The target is the bacterial prophage maintenance system killer protein.

Target sequence: MTAERHEPRWLSRLVLDAIQHDTIATHGGLPGFRDESALESALTRPRHRFAYGETADVAELGAAYGYAIARNHPYVDGNKRTAFLAMVVFVELNGLRFEATEADVVDVMLRLAAGEIQEADLAEWLRKRTAARS

Starting nanobody, numbered sequentially along the chain: EVQLVESGGGLVQPGGSLRLSCAASGFFIIIYTMSWVRQAPGKGLEWIGRIDIDEDTDYNPSLQSLVTISRDNSKNTLYLQMNSLRAEDTATYYCARAKSVYPTTPGYWGQGTTVTVSS

The predicted pose of the binder on its target:
Amino acid sequence: MTAERHEPRWLSRLVLDAIQHDTIATHGGLPGFRDESALESALTRPRHRFAYGETADVAELGAAYGYAIARNHPYVDGNKRTAFLAMVVFVELNGLRFEATEADVVDVMLRLAAGEIQEADLAEWLRKRTAARS
Amino acid sequence: EVQLVESGGGLVQPGGSLRLSCAASGFFIIIYTMSWVRQAPGKGLEWIGRIDIDEDTDYNPSLQSLVTISRDNSKNTLYLQMNSLRAEDTATYYCARAKSVYPTTPGYWGQGTTVTVSS
Repeated sequence: MTAERHEPRWLSRLVLDAIQHDTIATHGGLPGFRDESALESALTRPRHRFAYGETADVAELGAAYGYAIARNHPYVDGNKRTAFLAMVVFVELNGLRFEATEADVVDVMLRLAAGEIQEADLAEWLRKRTAARS
Repeated sequence: EVQLVESGGGLVQPGGSLRLSCAASGFFIIIYTMSWVRQAPGKGLEWIGRIDIDEDTDYNPSLQSLVTISRDNSKNTLYLQMNSLRAEDTATYYCARAKSVYPTTPGYWGQGTTVTVSS
């Protein structure tokens, strides 16, 4: 029965800033924006999918964040890892558990950087690696 | 620099309650799994519980009725509430942060704060 849609908990700007700060502190690179409006655009993408009648699960909405951040390239550095972590934080904020091998994580980040993964395929990648919390 | 500083330990009477704090600096706790662990004198480490980024908690079943983990993201501080304390709860209490946002294995630890429950 799918009579009610529950609005997910969305990523806030504060949460995204914290993720990017962690990425730079851990892996190096220059902080700051290449294009701050590109980040704001990426943050609204999954909200638009939800609002305009699409039946999107948490994995699809999470992938919308990750794909948009990677594609829009809002930061000077750290875009692909920030995109990956945004997906993880989103699904876990919304009651799912993310698990992946180190090899899977490296592979998806390389494919995001290379532009070799479509949003729907990213959603499926994420869906296969998430489960409901028991 | 990642730092975790526990406080609030001290001497407490049996049956009493105590709230421990873990002040975090160098990172924001909002995106990390955080944990509490304790070590009684001469004993090994005992896991108390954890709090995930959605603030869901998971506890050691033997301590579940006695403890509550919470956090205040605006103060960047993790808390452990302990009730109905007994002499066997005398220990040094540590907070821990996950090594990274993902994976969530522990990687950073505080210096600990000592709780003594007098008999």

All structures and effects on binding described here are computed predictions, not measurements.

The first trial changes G to L at position 26 and I to W at position 31, both in the binder's CDR1. G26 only grazes target H21, while I31 rests against target A18 and I19. Predicted affinity goes down. The variant has no reliable pose; tryptophan may be too large for this helical surface, but the two mutations cannot be separated.

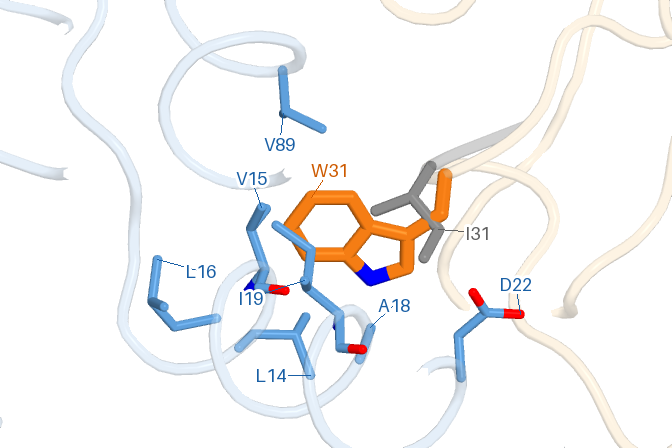
I to W at position 31, laid onto the earlier pose near target A18 and I19, with the old side chain gray, the new one orange and target residues blue. These views use one predicted model apiece and draw its polar contacts as dashes; the text follows the consensus of the predictions, so the two can differ.

The second trial changes I to M at position 53, where CDR2 meets target V89 and E92. The binder is now predicted to bind less readily. Its placement becomes uncertain, perhaps because a long, flexible side chain fits this helix less well than a compact, branched one.

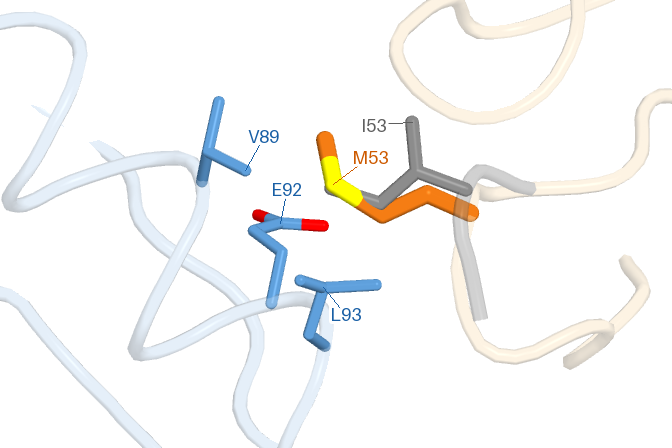
I to M at position 53, beside target V89, E92 and L93.

The third trial changes D to S at position 56, a CDR2 residue that just brushes target R133. The mutation seems to enhance predicted affinity and is carried forward. Serine makes equally little contact with R133, so the contacts do not explain the gain.

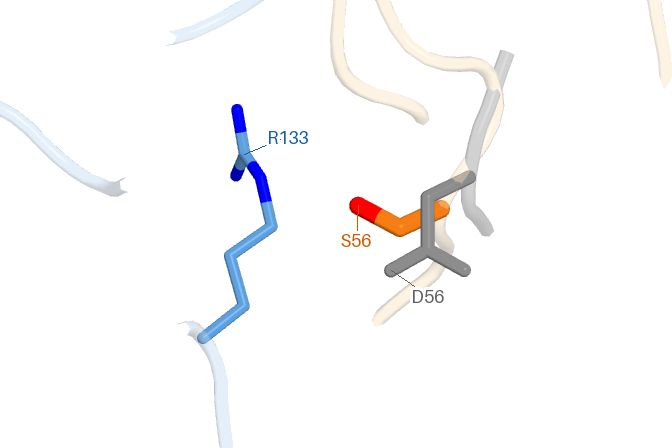
D to S at position 56, near target R133.

The fourth trial changes T to Y at position 104 in CDR3, where threonine has no lasting contact with the target. Computed binding strength seems level with the best design so far, and threonine stays. The tyrosine lies against target E92 and R97 and hydrogen bonds to E92 and the backbone of F98. Burying polar groups costs them their water, which may offset these additions.

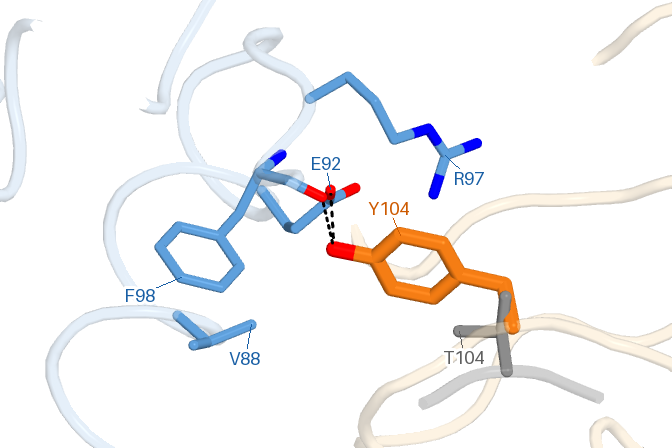
T to Y at position 104, with target E92, R97 and F98.

The fifth trial changes I to M at position 31, over target A18 and I19. This binder is predicted to engage the target far less tightly than the best design so far. No dependable pose emerges. Since methionine is also nonpolar, the site probably selects for shape as well as hydrophobicity.

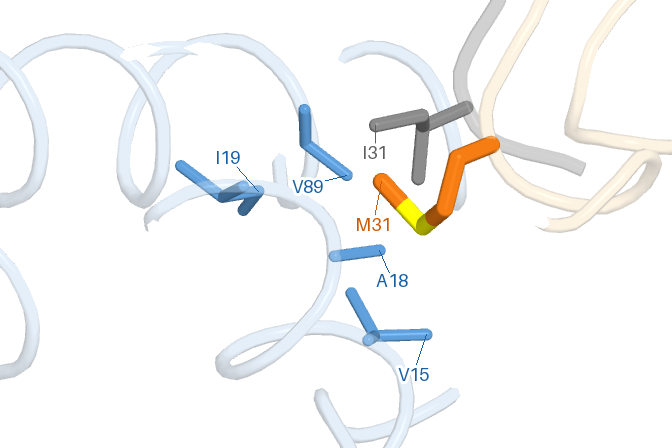
I to M at position 31, among target V15, A18, I19 and V89.

The sixth trial changes R to W at position 50 and I to W at position 53. Binder R50 sits near the like charge of target R97, and I53 touches target V89, E92 and L93. Judged against the best design so far, the modelled hold is far looser. The variant cannot be placed with confidence. Two large rings may crowd CDR2, outweighing any relief of charge repulsion.

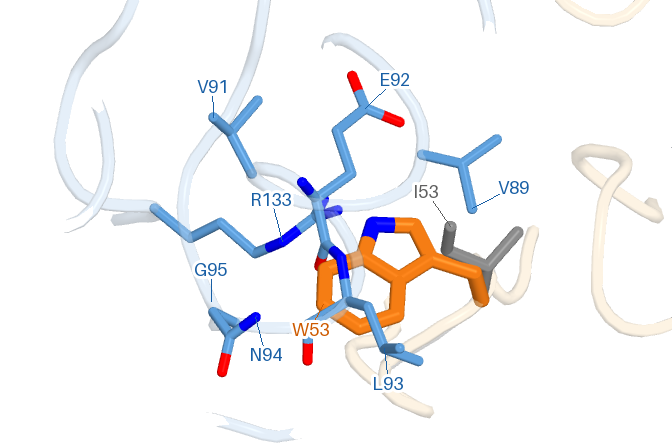
I to W at position 53, laid onto the earlier pose beside target V89, E92 and L93.

The seventh trial changes D to Y at position 52, where the CDR2 aspartate forms a salt bridge with target R133. Predicted affinity goes up, and the mutation is kept. Tyrosine leans on target R97 instead, and binder R50 is no longer close to that arginine. An aromatic face against arginine, together with reduced repulsion, is plausibly worth more than the lost ion pair.

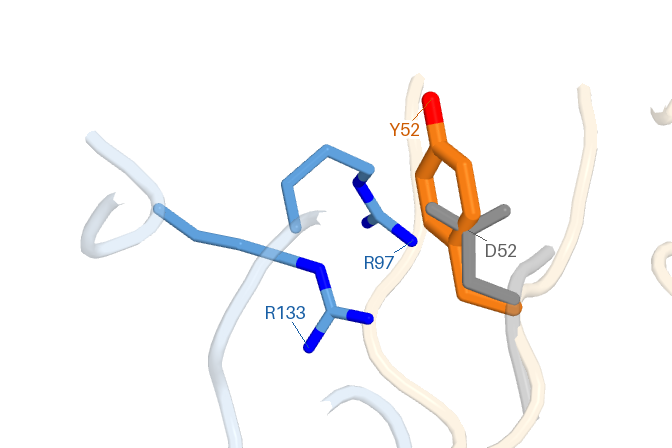
D to Y at position 52, with target R97 and R133.

The eighth trial changes Y to N at position 32, a CDR1 residue that both rests on and hydrogen bonds to target D22. The binder is now expected to bind far less readily. Asparagine scarcely reaches D22, the pose shifts, and binder V101 loses target D22 and L85, although F28 and I31 find new contacts. Tyrosine's reach appears to help set the binder's orientation.

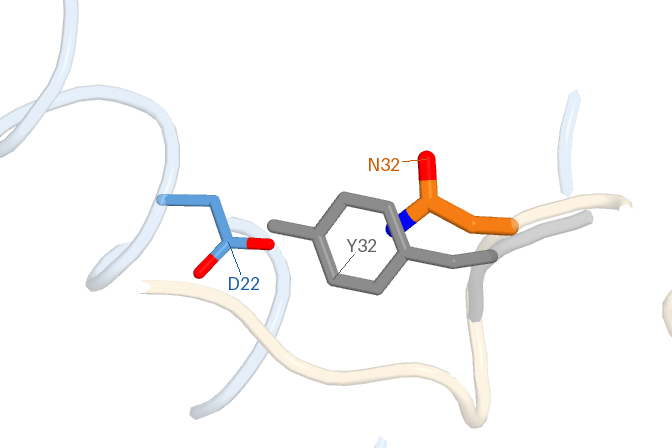
Y to N at position 32, near target D22.

The ninth trial changes Y to K at position 102 in CDR3. The ring lies among target F84, V88 and F98, and the residue's backbone hydrogen bonds to target R81. Computed binding strength seems lower than for the best design so far. Lysine forms salt bridges with target E92 and E99 but gives up F84 and R81. The charge pairs apparently fail to repay the poorer filling of a hydrophobic patch.

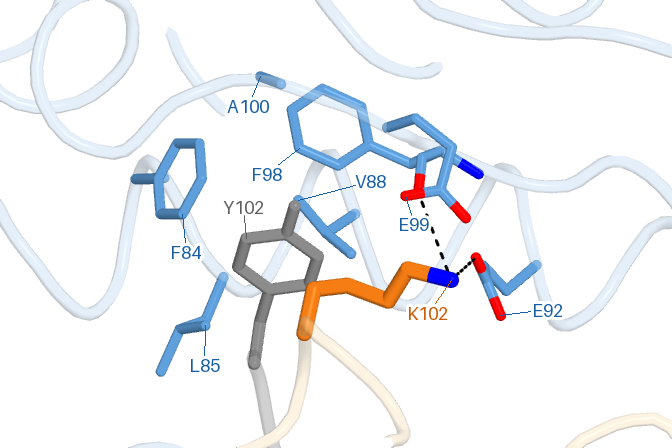
Y to K at position 102, with target F84, V88, E92, F98 and E99.

The tenth trial changes I to V at position 30, where CDR1 touches target V15. This binder is predicted to engage the target about as tightly as the best design so far, and valine is not adopted. The shorter side chain makes no steady contact, suggesting that isoleucine contributes little here.

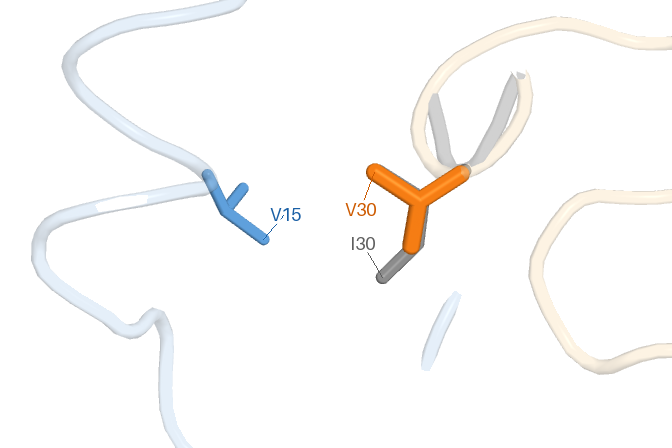
I to V at position 30, near target V15.

The eleventh trial changes F to W at position 28 and Y to I at position 102. F28 covers target L14 and A18, while Y102 occupies the patch of target F84, V88 and F98. Against the best design so far, the predicted hold is looser. W28 retains only A18, and I102 loses target V88 and the backbone bond to R81. Reduced contact at either site could be responsible.

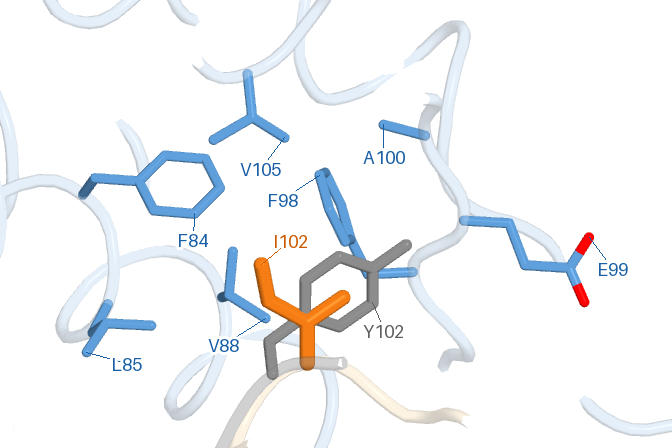
Y to I at position 102, with target F84, V88 and F98.

The twelfth trial changes I to W at position 30, whose only partner is target V15. The mutation seems to enhance modelled affinity and is carried forward. Tryptophan spans target L14, V15 and A18, while binder F28 relinquishes L14. A broad ring probably buries more of this nonpolar helix face than either isoleucine or valine can.

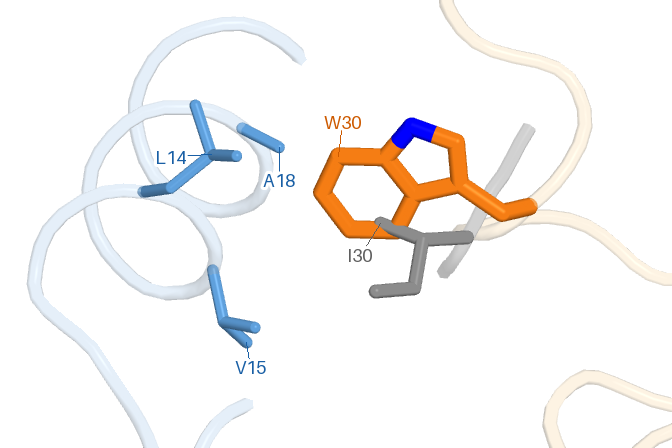
I to W at position 30, with target L14, V15 and A18.

The thirteenth trial changes P to S at position 103 and T to H at position 104. The proline only skims target R81, and the threonine has no consistent partner. Predicted affinity goes up, and both mutations are kept. S103 makes no stable contact, while H104 lies against target E92 and R97 and hydrogen bonds to E92 and E99. Bridging two glutamates is a plausible explanation, but removing proline may also let the loop adjust, so neither mutation can be credited alone.

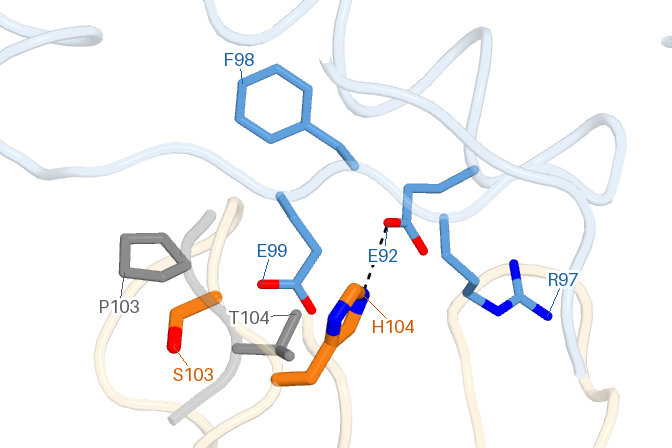
P to S at position 103 and T to H at position 104, with the old binder laid onto the new pose near target E92, R97 and E99.

The fourteenth trial changes Y to L at position 32 and H to Y at position 104. Y32 hydrogen bonds to target D22, and H104 to target E92 and E99. The binder is now predicted to bind far less readily. L32 loses contact with the target, while Y104 keeps target E92 and R97 but not E99. The earlier asparagine result points toward position 32, though both losses may contribute.

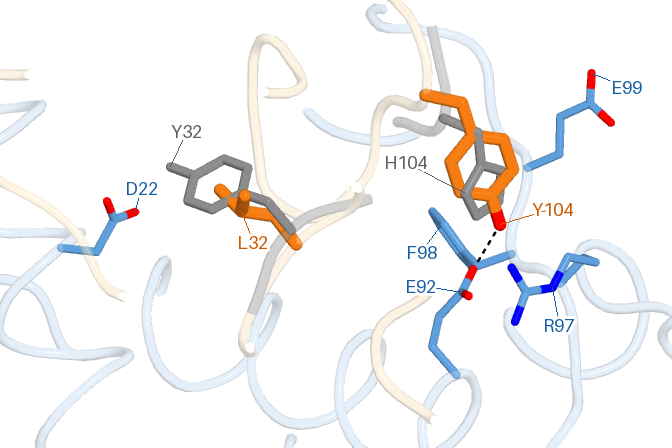
Y to L at position 32 and H to Y at position 104, with target D22, E92, R97 and E99.

The fifteenth trial changes I to V at position 53 and Y to Q at position 102. I53 meets target V89 and E92; Y102 now touches target V105 and hydrogen bonds to target E102, besides covering its hydrophobic patch. Computed binding strength seems level with the best design so far, which is retained. V53 contacts target L93 instead, and Q102 still touches target F84, V88 and F98. Covering all three, as lysine and isoleucine do not, may matter more than aromaticity, although the paired mutations could mask each other.

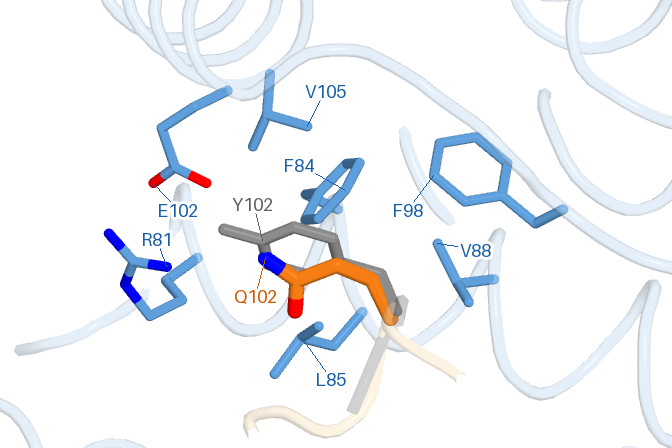
Y to Q at position 102, with target F84, V88, F98, E102 and V105.

The sixteenth trial changes D to L at position 54, where the CDR2 aspartate rests on target L93 and forms a salt bridge with target R97. This binder is predicted to engage the target far less tightly than the best design so far. It has no trustworthy pose to inspect, but leucine cannot pair with arginine, and the lost charge is a likely cause.

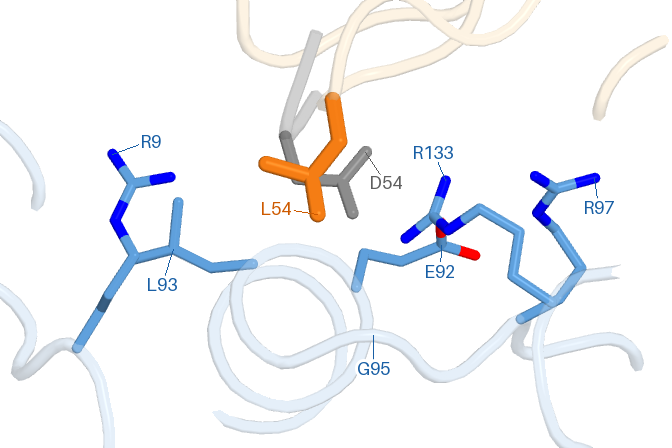
D to L at position 54, near target L93, R97 and R133.

The best design overall is that of the thirteenth trial. It differs from the start by W30, Y52, S56, S103 and H104, has a confidently modelled interface, and is predicted to bind far better.

Final sequence: EVQLVESGGGLVQPGGSLRLSCAASGFFIWIYTMSWVRQAPGKGLEWIGRIYIDESTDYNPSLQSLVTISRDNSKNTLYLQMNSLRAEDTATYYCARAKSVYSHTPGYWGQGTTVTVSS

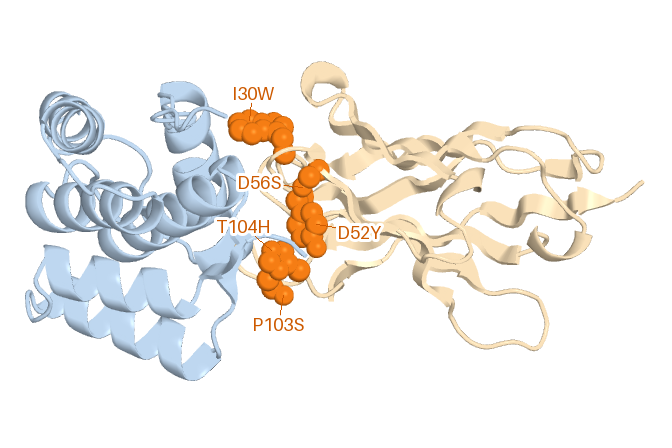
The whole final complex, with the target pale blue, the binder pale orange and side chains that differ from the start as orange spheres.

The predictions favor a binder that combines fitted nonpolar surfaces with a few well-placed polar groups. Along the target helix from L14 to D22, they favor a broad aromatic ring at binder position 30, isoleucine at 31, and tyrosine at 32 to reach target D22. In CDR2 they favor tyrosine at 52 and an acidic residue at 54, both facing target R97, with a compact branched side chain at 53 and serine at 56. In CDR3, position 102 does best covering target F84, V88 and F98 together, and histidine at 104, accompanied by serine at 103, suits target E92 and E99.

They disfavor methionine at 31 or 53, lysine at 102, and replacements that break the hydrogen bond at 32 or remove the charge at 54. Tryptophan at 31 or 53 also looks unfavorable, though each is tried only alongside another mutation.